The target is a bacteriophage lambda Replication protein O N-terminal domain-containing protein from a marine sediment metagenome.

Target sequence: MSWVKLDDNFAGHRKVLAAGLEAAWLHIEGLCYCAQQETDGAILDAALVKLTQFSKPKAERLAVRLVEVGLWERNGAGWLIHDYLDYNPSKKELEARRETKRRAGQAGGLSKQAGRERELANG

Starting minibinder: NDNLDPEEAREEARLLVEASSDAEATLKDFAGKAKTFKGKMLRAYYLLEAAEENGRFEEYLKVIFRFVAQ

Here is the predicted structure of the unmutated complex.
Amino acid sequence: MSWVKLDDNFAGHRKVLAAGLEAAWLHIEGLCYCAQQETDGAILDAALVKLTQFSKPKAERLAVRLVEVGLWERNGAGWLIHDYLDYNPSKKELEARRETKRRAGQAGGLSKQAGRERELANG
Amino acid sequence: NDNLDPEEAREEARLLVEASSDAEATLKDFAGKAKTFKGKMLRAYYLLEAAEENGRFEEYLKVIFRFVAQ
Repeated sequence: MSWVKLDDNFAGHRKVLAAGLEAAWLHIEGLCYCAQQETDGAILDAALVKLTQFSKPKAERLAVRLVEVGLWERNGAGWLIHDYLDYNPSKKELEARRETKRRAGQAGGLSKQAGRERELANG
Repeated sequence: NDNLDPEEAREEARLLVEASSDAEATLKDFAGKAKTFKGKMLRAYYLLEAAEENGRFEEYLKVIFRFVAQ
């Protein structure tokens, strides 16, 4: 095991430790949401309630706590995970990766295509 | 047994954290018992809760953070 393979965001980890268990957990839930929905770190007020196991009033208090420790920012109609794009791919980058993967699959399928039908058609 | 009793799941998480020095394996095994993403996350939360009580909060936090970031 190598500690070098752990998260590069050591300063962020100290902030998460400072936030406490429940705020740290809301932060994790937020990261999962942003990665799944490709929001570049943005969390609208309406999304906060839906992405978390916590009640609406508790989630709002925990989000404020995350802003206090410097993990989140308050941004108009929602929240923003501070420096999200420093550690996570953007939506644009993810779209580019999917396009590259689609082309690589087409190139591999081209090799197979010479001998058989496309298997990736909706399947 | 897929019926997740919160008290039973918390106790299992506590026992696993106490019994194993390998937080990553523990997380993958225990959270892996759940089929849904929400179920996996709930189990990970129980492990983190148990880890805080066991003095292993930072250890489990790092592993969970890496688990969800990938």

All structures and binding effects described here are computed predictions, not measurements.

Round 1: The binder's Glu52 rests against target Leu21. What does Glu52→Tyr do?

Prediction: The design is predicted to bind better and becomes the reference, on which further changes are made and judged. Tyr52 still meets Leu21, and binder Phe57 gains contact with target Gly20. An aromatic ring probably suits the leucine better than a carboxylate does.

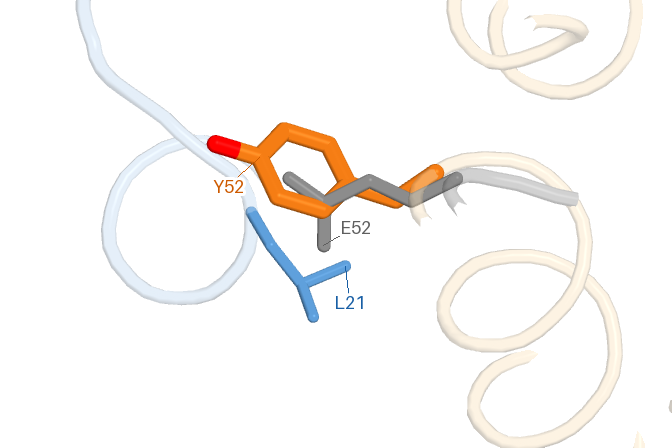
Glu52→Tyr beside target Leu21, with the old side chain gray, the new one orange and the target blue. Dashes in these pictures mark polar contacts in a single prediction; a bond that most other predictions lack is treated as absent in the text.

Round 2: Binder Phe57 covers target Leu17, Gly20 and Leu21, and binder Glu58 also meets Leu17. What follows from Phe57→Ile + Glu58→Asp?

Prediction: The predicted effect is strongly negative, so the reference stays. The binder cannot be placed reliably, leaving no contacts to interpret. Losing the ring may matter, but the two changes are not separated.

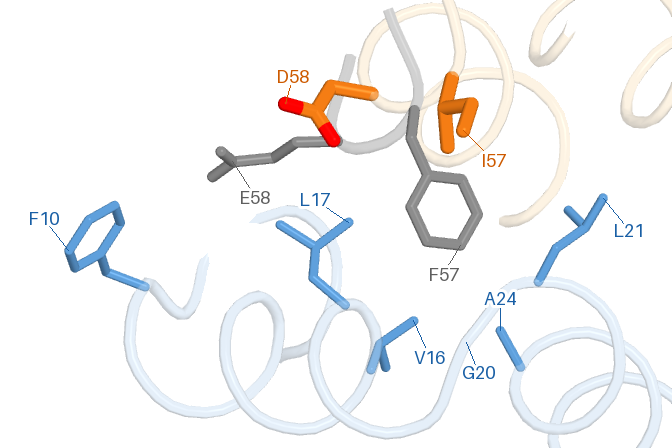
Phe57→Ile + Glu58→Asp near target Leu17, Gly20 and Leu21.

Round 3: What if Phe57→Met alone replaces that ring over target Leu17, Gly20 and Leu21?

Prediction: The change is predicted to diminish binding and is dropped. Met57 retains only Leu17, suggesting that a flexible chain covers this patch less well than a phenyl ring.

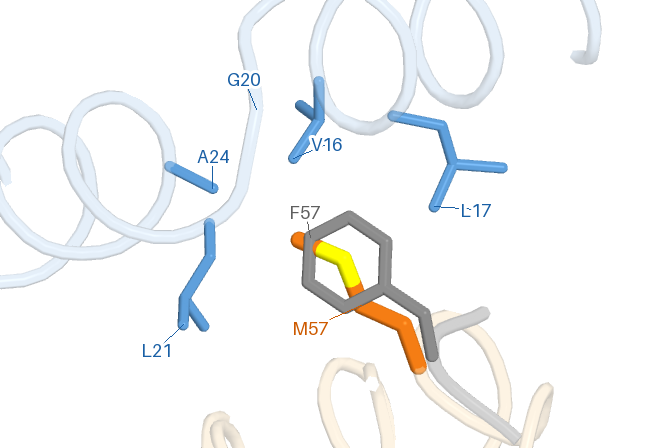
Phe57→Met with target Leu17, Gly20 and Leu21.

Round 4: Binder Ala44 sits against target Trp25, while binder Ala69 grazes target Ser2. How does Ala44→Met + Ala69→Arg fare?

Prediction: The pair is predicted to stabilize the complex and joins Tyr52 in the reference. Met44 stays on Trp25, and Arg69 hydrogen-bonds to the backbone of target Tyr87. Binder Met41 gains target Glu29, while binder Phe65 loses target Leu6. Fuller packing around the tryptophan, the hydrogen bond, or both could be responsible.

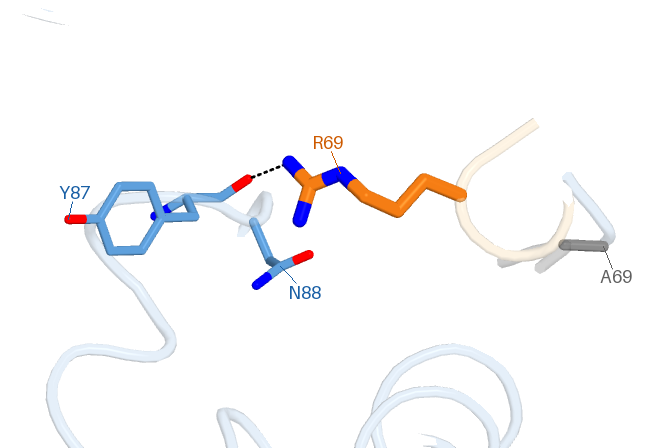
Ala69→Arg near target Tyr87 and Asn88, with the old binder overlaid on the new pose.

Round 5: Binder Leu48 bridges target Leu21 and Trp25, and binder Glu58 lies along target His13 and Leu17. What about Leu48→Ile + Glu58→Met?

Prediction: This variant is predicted to bind far worse and is set aside. Ile48 keeps only Trp25, and Met58 only His13. Nearby contacts shift too: binder Leu61 trades target Leu17 for Ile28, and binder Tyr45 leaves target Gln53. Isoleucine's branch near the backbone may disturb the fit, though Met58 could contribute.

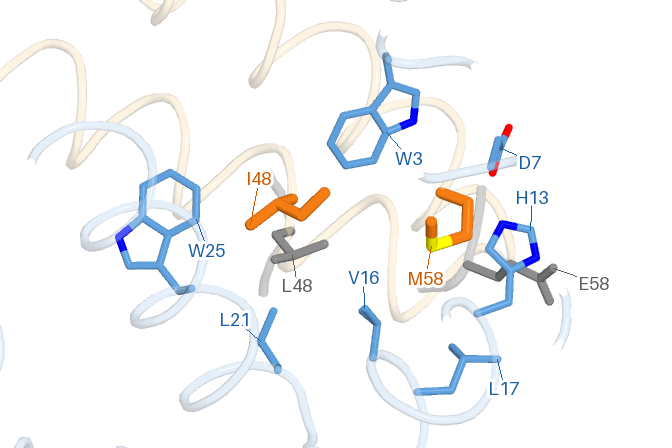
Leu48→Ile + Glu58→Met among target His13, Leu17, Leu21 and Trp25.

Round 6: Binder Tyr45 touches target Leu21, Trp25 and Gln53, while binder Leu61 touches target Val16 and Leu17. What comes of Tyr45→Ile + Leu61→Phe?

Prediction: Together they are predicted to destabilize the complex severely, and neither is kept. No dependable bound structure emerges. Lost aromatic packing at 45 or crowding at 61 is a possible cause.

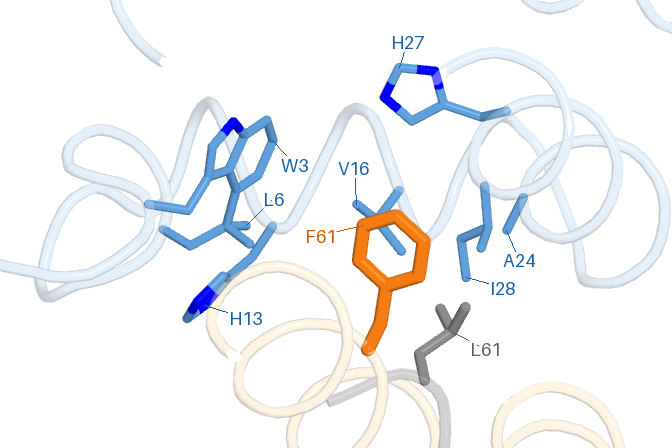
Leu61→Phe near target Val16, His27 and Ile28.

Round 7: Binder Phe37 leans on target Cys32. What happens with Phe37→Arg?

Prediction: The predicted effect is about neutral, and Phe37 stays. Arg37 only brushes target Cys32 and Gln36, so the ring's contact seems to contribute little.

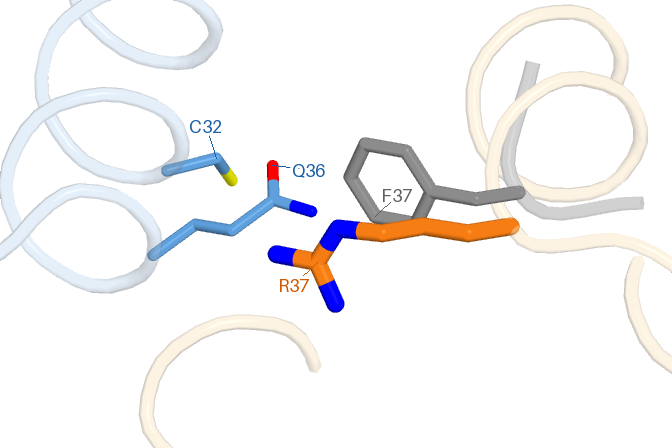
Phe37→Arg beside target Cys32 and Gln36.

Round 8: Binder Phe65 nestles among target Val16, Ile28 and Leu31, and binder Arg69 hydrogen-bonds to target Tyr87. What does Phe65→Glu + Arg69→Ala do?

Prediction: It is predicted to diminish binding sharply, and the reference stands. Glu65 merely skims target His13 and His27, as Ala69 does target Asn88. Binder Tyr45 and Leu61 lose target Gln53 and Leu17, respectively. A charge facing a hydrophobic patch is probably costly, although the hydrogen bond disappears at the same time.

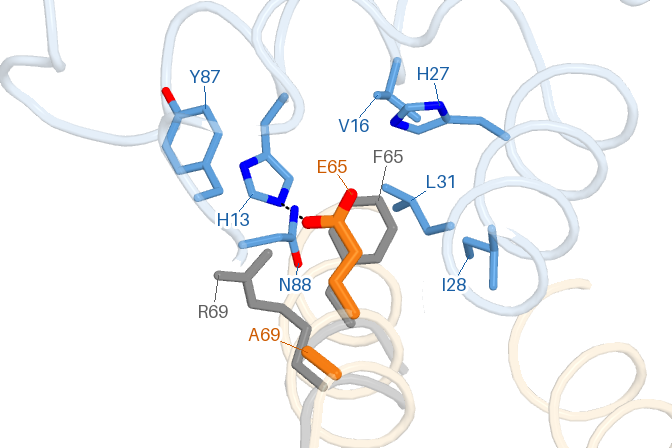
Phe65→Glu + Arg69→Ala with target Val16, Ile28, Leu31 and Tyr87.

Round 9: Binder Tyr45 and Phe57 share target Leu21, the first also reaching Trp25 and Gln53, the second Leu17 and Gly20. How does Tyr45→Phe + Phe57→Val compare?

Prediction: The design is predicted to bind much worse and is discarded. Its placement on the target is uncertain. Valine may be too small to replace the ring, but the missing tyrosine hydroxyl could also count.

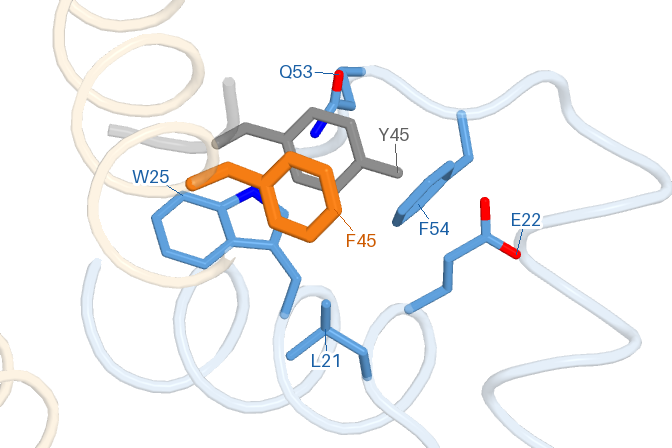
Tyr45→Phe near target Leu21, Trp25 and Gln53.

Round 10: With binder Phe37 on target Cys32, and binder Leu48 across target Leu21 and Trp25, what is the effect of Phe37→His + Leu48→His?

Prediction: Predicted binding is essentially unchanged, and the reference stays. His37 lightly touches target Gln36. His48 keeps both neighbors and hydrogen-bonds to the Leu21 backbone, while binder Tyr45 loses Leu21 and binder Arg69 loses its hydrogen bond. Gains and losses may cancel.

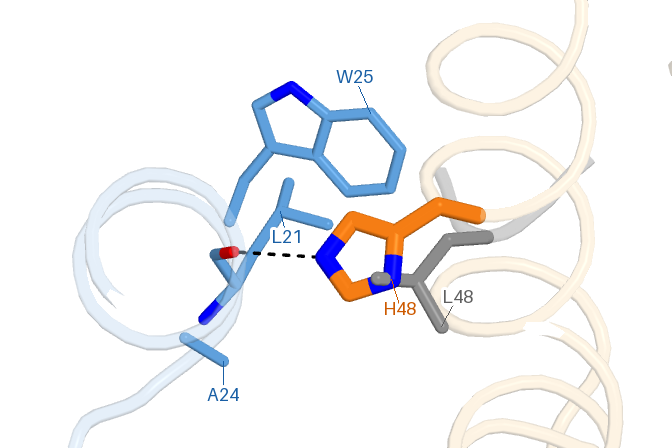
Leu48→His with target Leu21, Ala24 and Trp25.

Round 11: Binder Tyr52 meets target Leu21, and binder Phe57 spans target Leu17, Gly20 and Leu21. What about Tyr52→Trp + Phe57→Trp?

Prediction: A large negative effect is predicted, so neither is adopted. Trp52 spreads over target Leu17, Gly20, Leu21 and Ala24, while Trp57 lies on target His13 and Leu17. Binder Glu58 and Leu61 lose Leu17, and binder Tyr45 loses target Gln53. The bulkier rings appear to displace their neighbors.

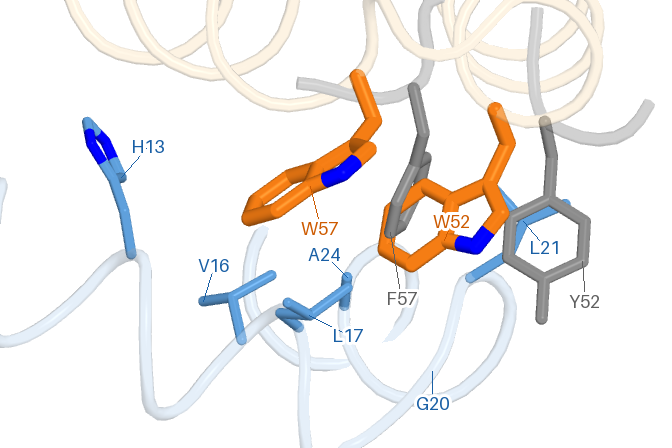
Tyr52→Trp + Phe57→Trp among target His13, Leu17, Gly20 and Leu21.

Round 12: Binder Tyr52 lies against target Leu21, whereas the binder's terminal Gln70 has no lasting target contact. What follows from Tyr52→Arg + Gln70→Gly?

Prediction: The pair is predicted to destabilize the complex greatly and is dropped. Arg52 still reaches Leu21 and Gly70 remains free, but binder Phe57 loses target Gly20. Tyrosine may help seat that ring, though so small a contact shift does not explain the size of the effect.

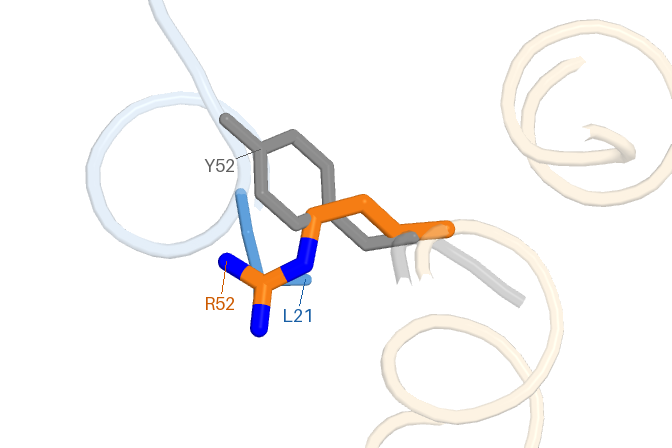
Tyr52→Arg beside target Leu21.

Round 13: Binder Leu48 and Tyr52 both contact target Leu21, and Leu48 also meets target Trp25. What does Leu48→Ser + Tyr52→Pro bring?

Prediction: The variant is predicted to bind far worse, leaving the reference in place. No trustworthy pose is found. Serine removes hydrophobic surface and proline tends to break helices, so either could undermine this binder helix's fit.

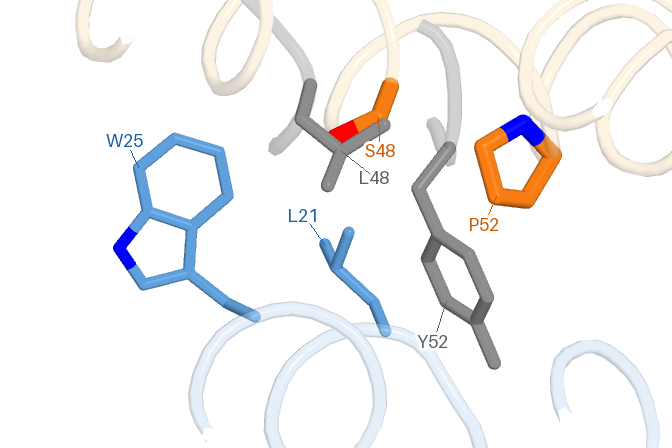
Leu48→Ser + Tyr52→Pro near target Leu21 and Trp25.

Round 14: Binder Glu49 touches target Leu21, and binder Glu58 touches target His13 and Leu17. How does Glu49→Val + Glu58→Tyr fare?

Prediction: The predicted effect is negative, and both glutamates stay. The new residues keep the same partners, but binder Tyr45 loses target Leu21 and binder Phe57 loses target Gly20. The cost may come indirectly, through those rings.

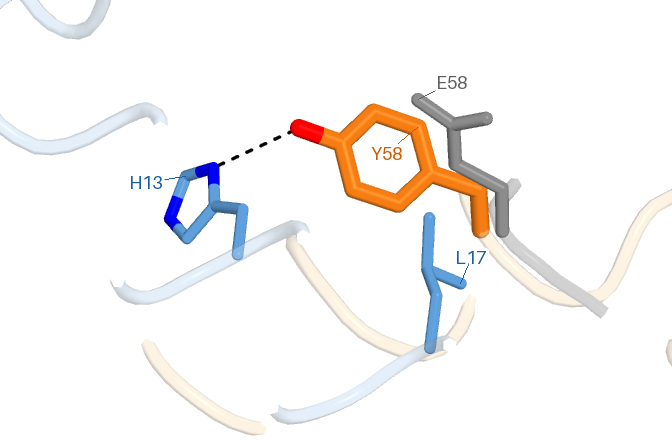
Glu58→Tyr with target His13 and Leu17.

Round 15: Ser20, in a binder loop, makes no persistent target contact, while binder Phe37 meets target Cys32. What happens with Ser20→Gly + Phe37→Arg?

Prediction: The design is predicted to bind about equally well and is not carried forward. Gly20 stays off the target, Arg37 grazes Cys32, and binder Ile64 loses target Trp25. The ring at 37 again looks dispensable.

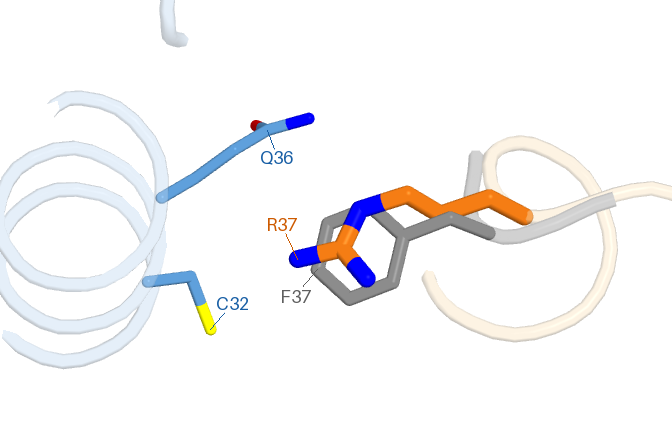
Phe37→Arg near target Cys32 and Gln36.

Round 16: Binder Phe37 rests on target Cys32, and binder Gln70 has no regular target partner. What does Phe37→Tyr + Gln70→Val do?

Prediction: The complex's predicted stability hardly moves, so the reference holds. Tyr37 lies against target Gln36 and hydrogen-bonds to it, Val70 brushes target Ala35, and binder Ile64 loses target Trp25. A hydrogen bond at the interface's edge may gain little over one to water.

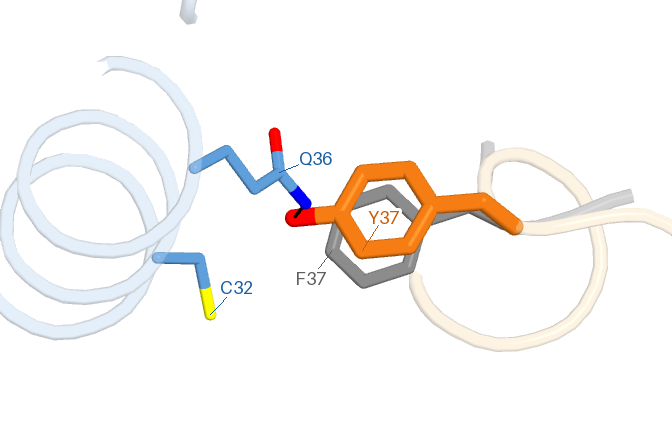
Phe37→Tyr beside target Cys32 and Gln36.

Which design is best overall?

The reference carrying Glu52→Tyr + Ala44→Met + Ala69→Arg, which is predicted to bind better than the start.

Final sequence: NDNLDPEEAREEARLLVEASSDAEATLKDFAGKAKTFKGKMLRMYYLLEAAYENGRFEEYLKVIFRFVRQ

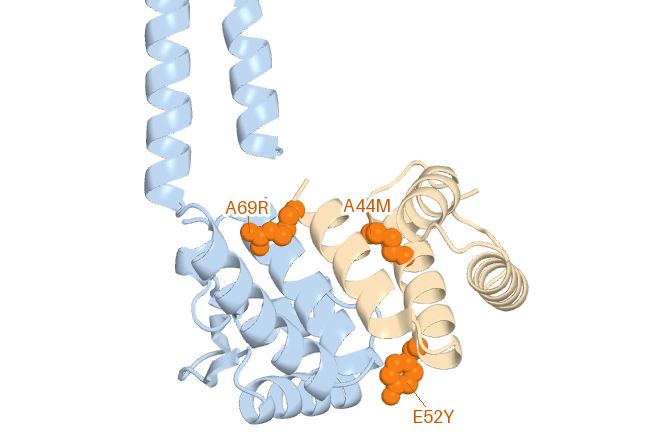
The final complex, with the target pale blue, the binder pale orange and the side chains changed from the start as orange spheres.

What does this target want from a binder?

The predictions favor two helices covering the target's hydrophobic surface of Val16, Leu17, Leu21, Trp25, Ile28 and Leu31. One binder helix sets Met41, Met44, Tyr45, Leu48 and Tyr52 around target Leu21 and Trp25. The other supplies Phe57, Leu61, Ile64, Phe65 and Val68.

The clearest preferences, supported by single changes, are tyrosine over glutamate at binder position 52 and phenylalanine over methionine at 57. Paired changes point less certainly to Met44 with Arg69, which reaches the target backbone, and to keeping aromatic Tyr45 and Phe65 and aliphatic Leu61. Position 48 seems to need a side chain spanning target Leu21 and Trp25, as leucine and histidine both do. Position 37 tolerates varied side chains without predicted gain.

The predictions disfavor designs that shrink or enlarge the ring at 57, place a negative charge at 65, introduce proline at 52 or replace Glu58, although most of these changes appear only in pairs. They favor side chains that cover the target while leaving their neighbors' packing intact.